Nanobody design against a gammaproteobacterial MaoC-like domain-containing protein

The surface covered by the nanobody was a patch of beta strands and adjoining loops on a MaoC-like domain-containing protein from Gammaproteobacteria. The strands presented isoleucine and methionine among arginines and glutamates, and beside them lay a glycine-glycine-lysine-proline loop.

Target sequence: MSEQLCGQSDWFTISQEQINQFADVTKDHQYLHVDPERASKTPLGGTIAHGFLYLSLLPHLMLEALLEKIGQVTILNYGVNRLRFITPVRADSSIRLNWAVLSDQKKGEGRLLTIEVIIETQKGGKPAMMAEWLLYIVDE

Starting nanobody: QLQLVESGGGLVQAGGSMRLSCAASGSISNYFMGWHRQAPGKQRELVAAILSVYIYYDDSVKGRFTISRDNTKNTVYLQMNSLKVEDTAVYYCARFDYWDDDKYYWGQGTQVTVSS

A model of the two together, with the target as the first chain:
Amino acid sequence: MSEQLCGQSDWFTISQEQINQFADVTKDHQYLHVDPERASKTPLGGTIAHGFLYLSLLPHLMLEALLEKIGQVTILNYGVNRLRFITPVRADSSIRLNWAVLSDQKKGEGRLLTIEVIIETQKGGKPAMMAEWLLYIVDE
Amino acid sequence: QLQLVESGGGLVQAGGSMRLSCAASGSISNYFMGWHRQAPGKQRELVAAILSVYIYYDDSVKGRFTISRDNTKNTVYLQMNSLKVEDTAVYYCARFDYWDDDKYYWGQGTQVTVSS
């Protein structure tokens, strides 16, 4: 019986400091991310992480576990088929990644993995993000 | 037009078990499927949801309820164990499409009554 390759990360807290650093690196200082006083006056009730910040956390949240399961191969970030940011992630709250390999196909000299990724919050219900993430495994 | 039809509700004593089914007229693969409930005088609330390996349960039902699905039959199930009087509600099946228009499809509901 084959088993779908999948996993779940530990909870990861996204601090306001981390959000500010991401804002500096990406030049995205929209007040919803970096100005707690102004953001607290919106329906969000406070600052929120950039969607691209928790998208960018995918390698940290997943790759060690994936490589333990498939071997220590070289992986290139190939892209995303689709991506939705659904619910915002408040500063200083925690997220957790749920992932599953949907397909593993030969591509050129290597392999292309299509991975379903779902980022949840501790409150639950609607996720923070859904995506189909593409990873290319280099043939070694 | 997708249609969702719930079945399996009825009367059960506290501590008992019941299994709800939701038959869909179309594919449920790769969609969020969920169960909501609405008690008299209360708002409809999400009880459980499933998409692939992601499974959500409301805290009030964790450890007692299990959501599952059979994609070949386009059917979602809710196994309810250790039922309490406060679980009494109309239970609705739903499909969520977060990829396109964030649209909800709802069933007509099935009544679950838990007696003491």

All structures and effects described here came from computation, with none measured in an experiment. Residues are numbered sequentially along each chain, without an antibody numbering scheme. In each round a script made one or more swaps in the incumbent, the best design up to that point, and the variant was compared with it.

Round 1 swapped L to V at position 51, in CDR2, and predicted binding was stronger. The leucine had rested against target I118 and M130, and valine kept both partners. Elsewhere, binder F32 reached target G125 and K126, and binder F96 also met K126, while binder V53 left target C6 and binder W99 left target A131. The shorter hydrophobic side chain may have let the nanobody settle toward the loop. This variant became the incumbent.

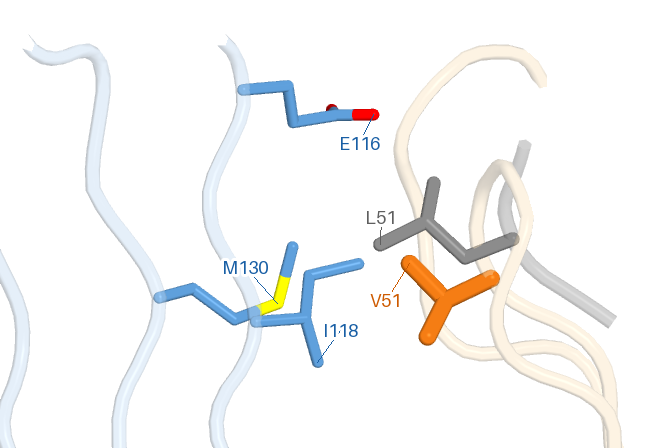
L to V at position 51, with the old side chain in gray, the new one in orange, and target E116, I118 and M130 in blue. Throughout, dashed lines are the polar contacts of just the one model drawn; the text counts only contacts that most of the models share.

Round 2 combined N to K at position 30 in CDR1, S to G at position 52 in CDR2, and W to F at position 99 in CDR3. Together they were predicted to be helpful. Binder position 30 only grazed the target before and after, and G52 gave up the serine's hydrogen bond to target E116. Like the tryptophan, F99 lay against target R82, L83, R84 and M130 and made a backbone hydrogen bond to R84. Binder F96 and Y98 lost touch with target K126 and M130, respectively. These contacts did not explain the gain, and no single swap could be credited. All three were carried forward.

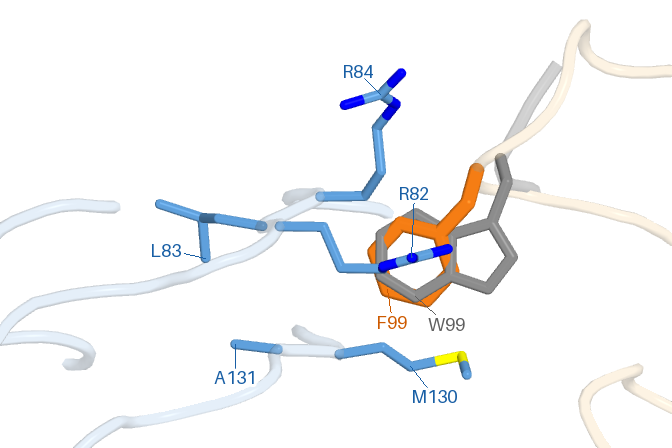
W to F at position 99, with target R82, L83, R84, M130 and A131.

In round 3, F to E at position 96, in CDR3, was predicted to be harmless, with no clear benefit. The phenylalanine had only brushed target K126, whereas glutamate formed a salt bridge with it, and binder Y98 picked up target P127 and M130. However, binder F32 lost target G125, and binder F99 lost its backbone hydrogen bond to target R84. The gains and losses may have cancelled, and the incumbent stayed.

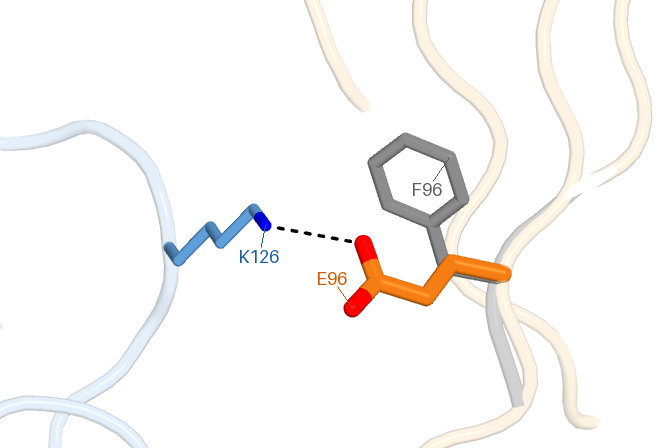
F to E at position 96, beside target K126.

Round 4 tried Y to K at position 54, in CDR2, and predicted binding was far weaker. The tyrosine had lain across target N98, I118 and E120 and hydrogen bonded to the backbone of target G125. The variant could not be placed reliably, so its contacts were unknown. Lysine might seem a good partner for E120, but a flexible charged chain was probably a poor substitute for the flat ring. The swap was dropped.

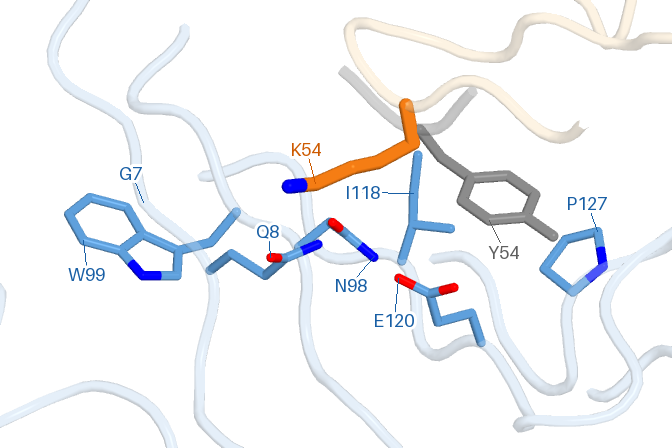
Y to K at position 54, overlaid on the incumbent's pose, with target residues including N98, I118, E120 and P127.

Round 5 swapped Y to I at position 54, which was predicted to be very harmful. No trustworthy bound arrangement emerged. Isoleucine is hydrophobic but has neither a ring nor a hydroxyl, which suggested that greasy bulk near target I118 was not enough. The incumbent kept Y54.

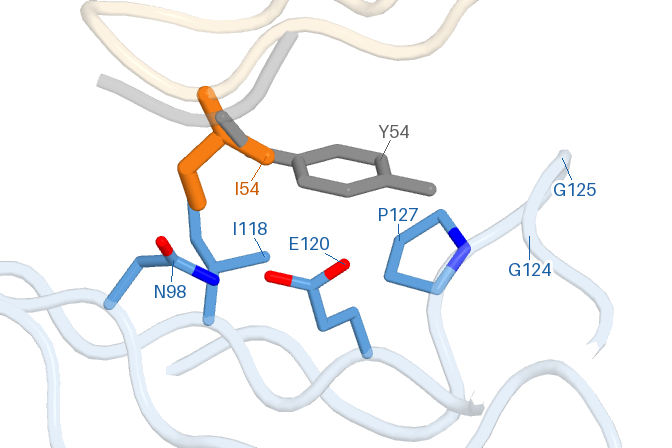
Y to I at position 54, overlaid on the incumbent's pose, with target N98, I118, E120, G124, G125 and P127.

With Y to R at position 54 in round 6, predicted binding was much weaker, and the swap was discarded. The nanobody's placement was again uncertain. Arginine has a flat group that donates hydrogen bonds, but it is charged and sits on a long flexible arm, so it probably could not reproduce the tyrosine's fit between target I118 and G125.

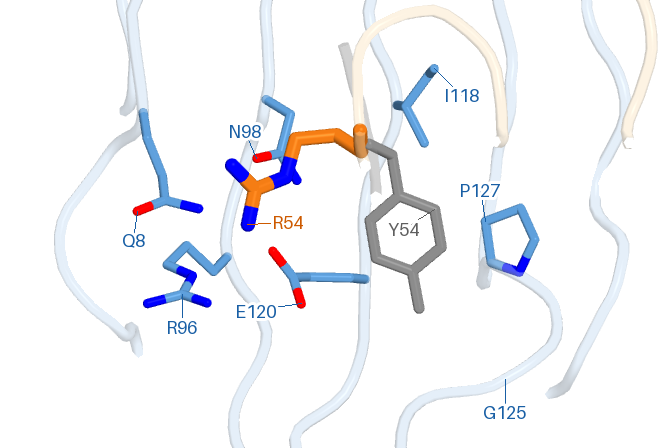
Y to R at position 54, overlaid on the incumbent's pose, with target residues including R96, N98, I118, E120 and G125.

Round 7 brought together V to I at position 51, Y to K at position 54, and Y to W at position 98 in CDR3. The set was predicted to be very harmful and was not kept. In the incumbent, V51 touched target I118 and M130, while Y98 leaned on target I86 and K126 and made a backbone hydrogen bond to target R84. The variant gave no dependable model for comparison. Since K54 alone had been enough for a large loss, the other two swaps could not be judged.

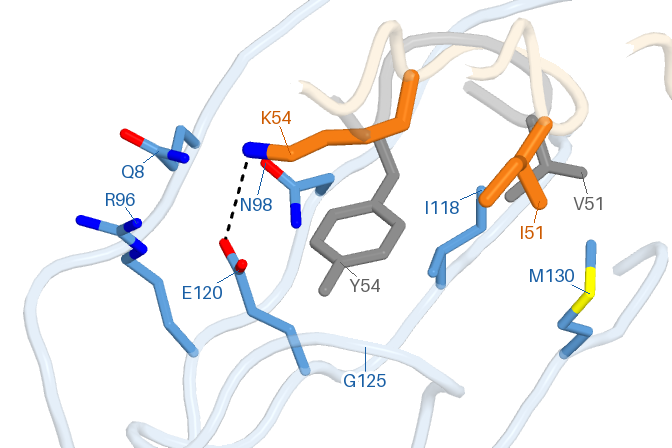
Y to K at position 54 and V to I at position 51, with target residues including N98, I118, E120, G125 and M130.

Round 8 tested Y to F at position 54. Predicted binding was far weaker, and the incumbent stood. Phenylalanine retained the ring and removed only the hydroxyl, yet the complex could no longer be modelled with confidence. This pointed to the hydroxyl, and its hydrogen bond to the backbone of target G125, as a likely anchor for CDR2.

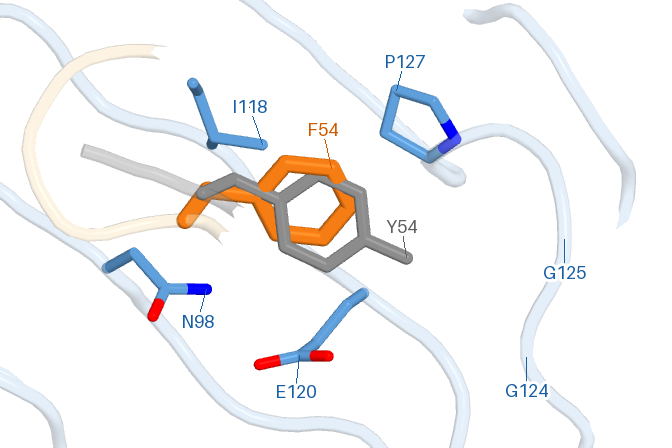
Y to F at position 54, with target N98, I118, E120, G124, G125 and P127.

In round 9, V to P at position 53, in CDR2, left predicted binding about the same. Valine had touched target N98, and proline extended this to target W99, A100, E116 and I118, while binder Y98 regained target M130. The loop apparently tolerated the rigid residue, but the broader contact brought no clear advantage, and V53 remained.

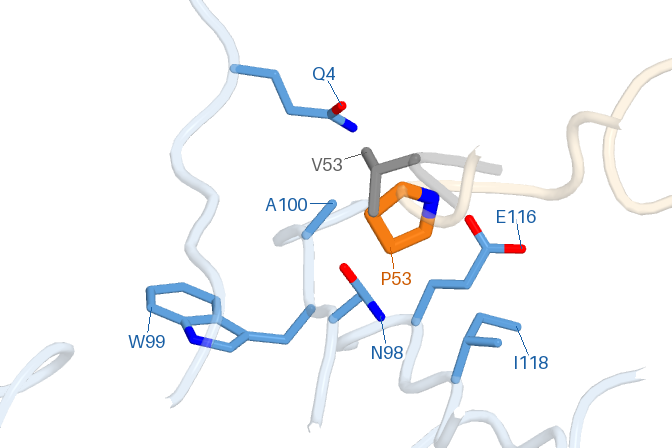
V to P at position 53, with target Q4, N98, W99, A100, E116 and I118.

Round 10 swapped Y to H at position 54, a change predicted to be severely harmful. The variant had no reliable position on the target and was set aside. Histidine is aromatic and can hydrogen bond, but it is shorter and more polar than tyrosine, so it may have been unable to cover target I118 and still reach G125.

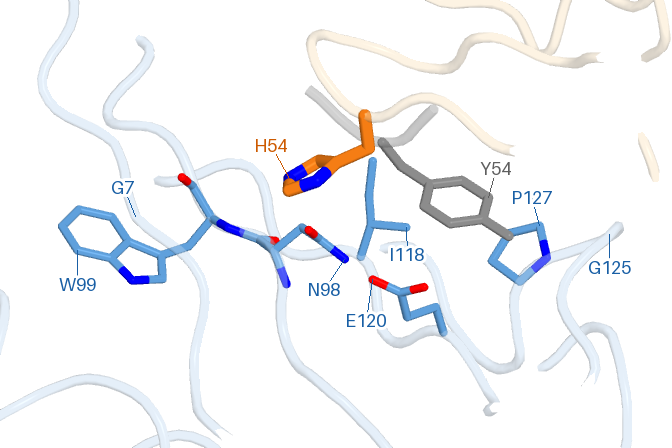
Y to H at position 54, overlaid on the incumbent's pose, with target residues including N98, I118, E120, G125 and P127.

After F to P at position 99 in round 11, predicted binding was weaker. The phenylalanine had spanned target R82, L83, R84 and M130, whereas proline only skimmed R84 and lacked the backbone hydrogen bond to it. Binder V51 also lost target I118, and binder Y98 lost target K126. New contacts from binder K30, Y54 and F96 did not make up the difference. Proline has neither a broad aromatic face nor a backbone NH, and both absences may have mattered against this strand. F99 was retained.

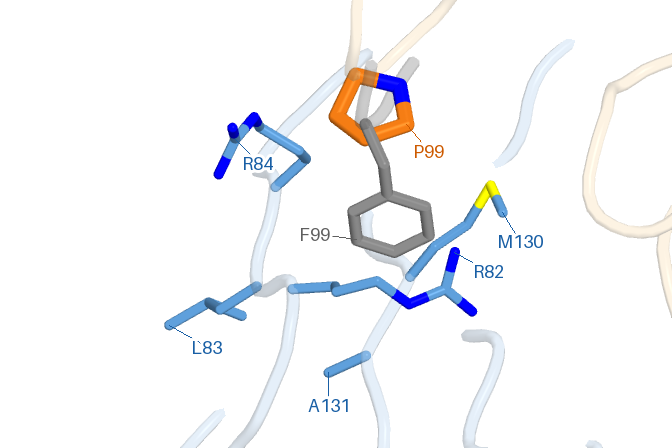
F to P at position 99, with target R82, L83, R84, M130 and A131.

Round 12 tried F to E at position 32, in CDR1, and it was predicted to be helpful. The ring had sat against target G125, K126 and P127, and glutamate replaced that packing with a salt bridge to K126. Binder Y54 and Y98 both gained contact with P127, and binder Y56 traded target G124 for K126. The likely benefit was that the lysine acquired a charged partner while nearby tyrosines took over packing against the loop. Unlike the salt bridge in round 3, this one left the backbone hydrogen bond of binder F99 intact. The variant became the incumbent.

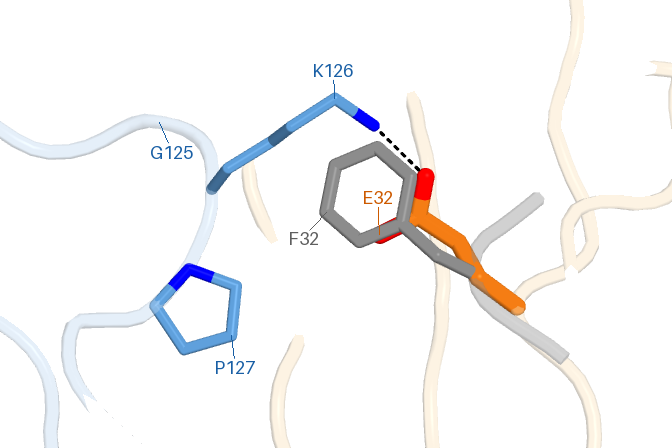
F to E at position 32, with target G125, K126 and P127.

Round 13 combined Y to F at position 54, Y to I at position 56 in CDR2, and F to Y at position 99, and predicted binding was much weaker. The nanobody shifted on the target. F54 lacked the hydrogen bond to target G125 and moved onto the strands around target N98 and I118, while I56 met target I118 and P127 in place of G125 and K126. Y99 kept the phenylalanine's contacts and added a hydrogen bond to the backbone of target A131. Among other changes, binder E32 lost its salt bridge, and binder K62 approached the similarly charged target R96. Round 8 made F54 the likeliest cause, though the other swaps were not tested alone. None was kept.

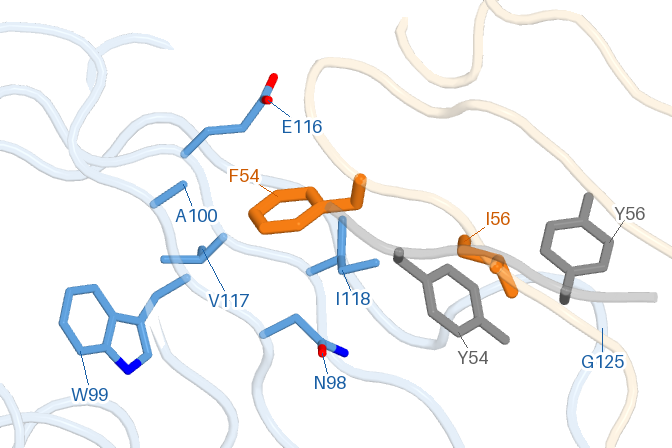
Y to F at position 54 and Y to I at position 56, with target N98, W99, A100, E116, V117, I118 and G125.

In round 14, V to T at position 51 was predicted to be very harmful. Threonine still touched target I118 and M130, and binder D101 even gained a salt bridge to target R84, so the contacts alone did not account for the loss. Threonine resembles valine in shape but exchanges a methyl for a hydroxyl, which may have been costly to bury against nonpolar side chains. V51 stayed.

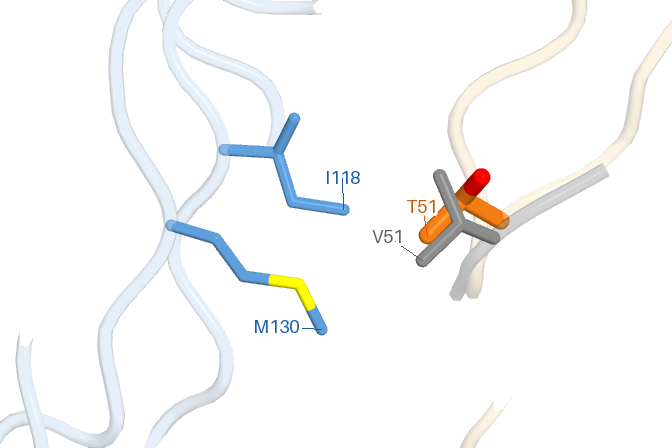
V to T at position 51, with target I118 and M130.

Round 15 swapped E to L at position 32, Y to K at position 98, and D to P at position 102 in CDR3. Predicted binding was far weaker, and no credible complex was obtained. Leucine could not supply the salt bridge to target K126. Lysine removed a ring that had touched target I86, K126 and P127, and might have repelled K126. Proline replaced a residue in only marginal contact with target R84 but could have bent CDR3. These effects could not be separated, and the swaps were rejected.

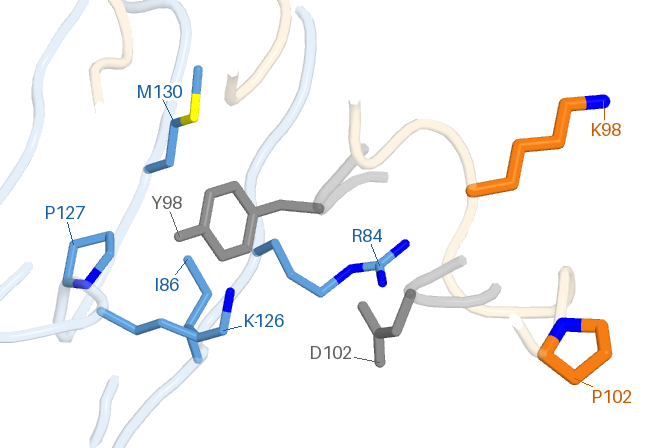
Y to K at position 98 and D to P at position 102, overlaid on the incumbent's pose, with target R84, I86, K126, P127 and M130.

The best design overall was the incumbent from round 12, which differed from the start in having K30, E32, V51, G52 and F99. Its predicted binding was far stronger than that of the starting nanobody, and its interface was modelled with confidence.

Final nanobody: QLQLVESGGGLVQAGGSMRLSCAASGSISKYEMGWHRQAPGKQRELVAAIVGVYIYYDDSVKGRFTISRDNTKNTVYLQMNSLKVEDTAVYYCARFDYFDDDKYYWGQGTQVTVSS

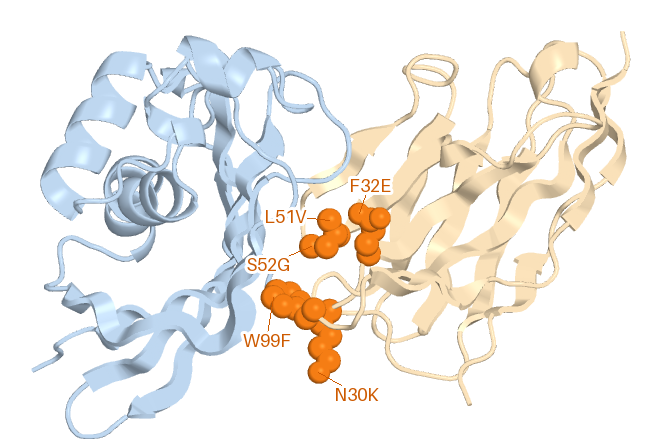
The whole final complex, with the target in pale blue, the binder in pale orange, and the side chains that differ from the start as orange spheres.

Against this target, the predictions favored a tyrosine at binder position 54, with its ring on target I118, E120 and P127 and a hydrogen bond to the G125 backbone. They favored a small nonpolar side chain at position 51 over target I118 and M130, and a glutamate at position 32 to pair with target K126. Binder Y56, Y98 and Y104 also surrounded that lysine, although none was tested alone. Along target R82 to R84, they favored an aromatic residue at binder position 99, with the backbones of positions 98 and 99 hydrogen bonded to R84. Extra contact from proline at binder position 53 or glutamate at 96 brought no clear predicted gain. The changes the predictions argued against were any of the tested replacements for Y54, even phenylalanine, a polar threonine at position 51, and proline at position 99.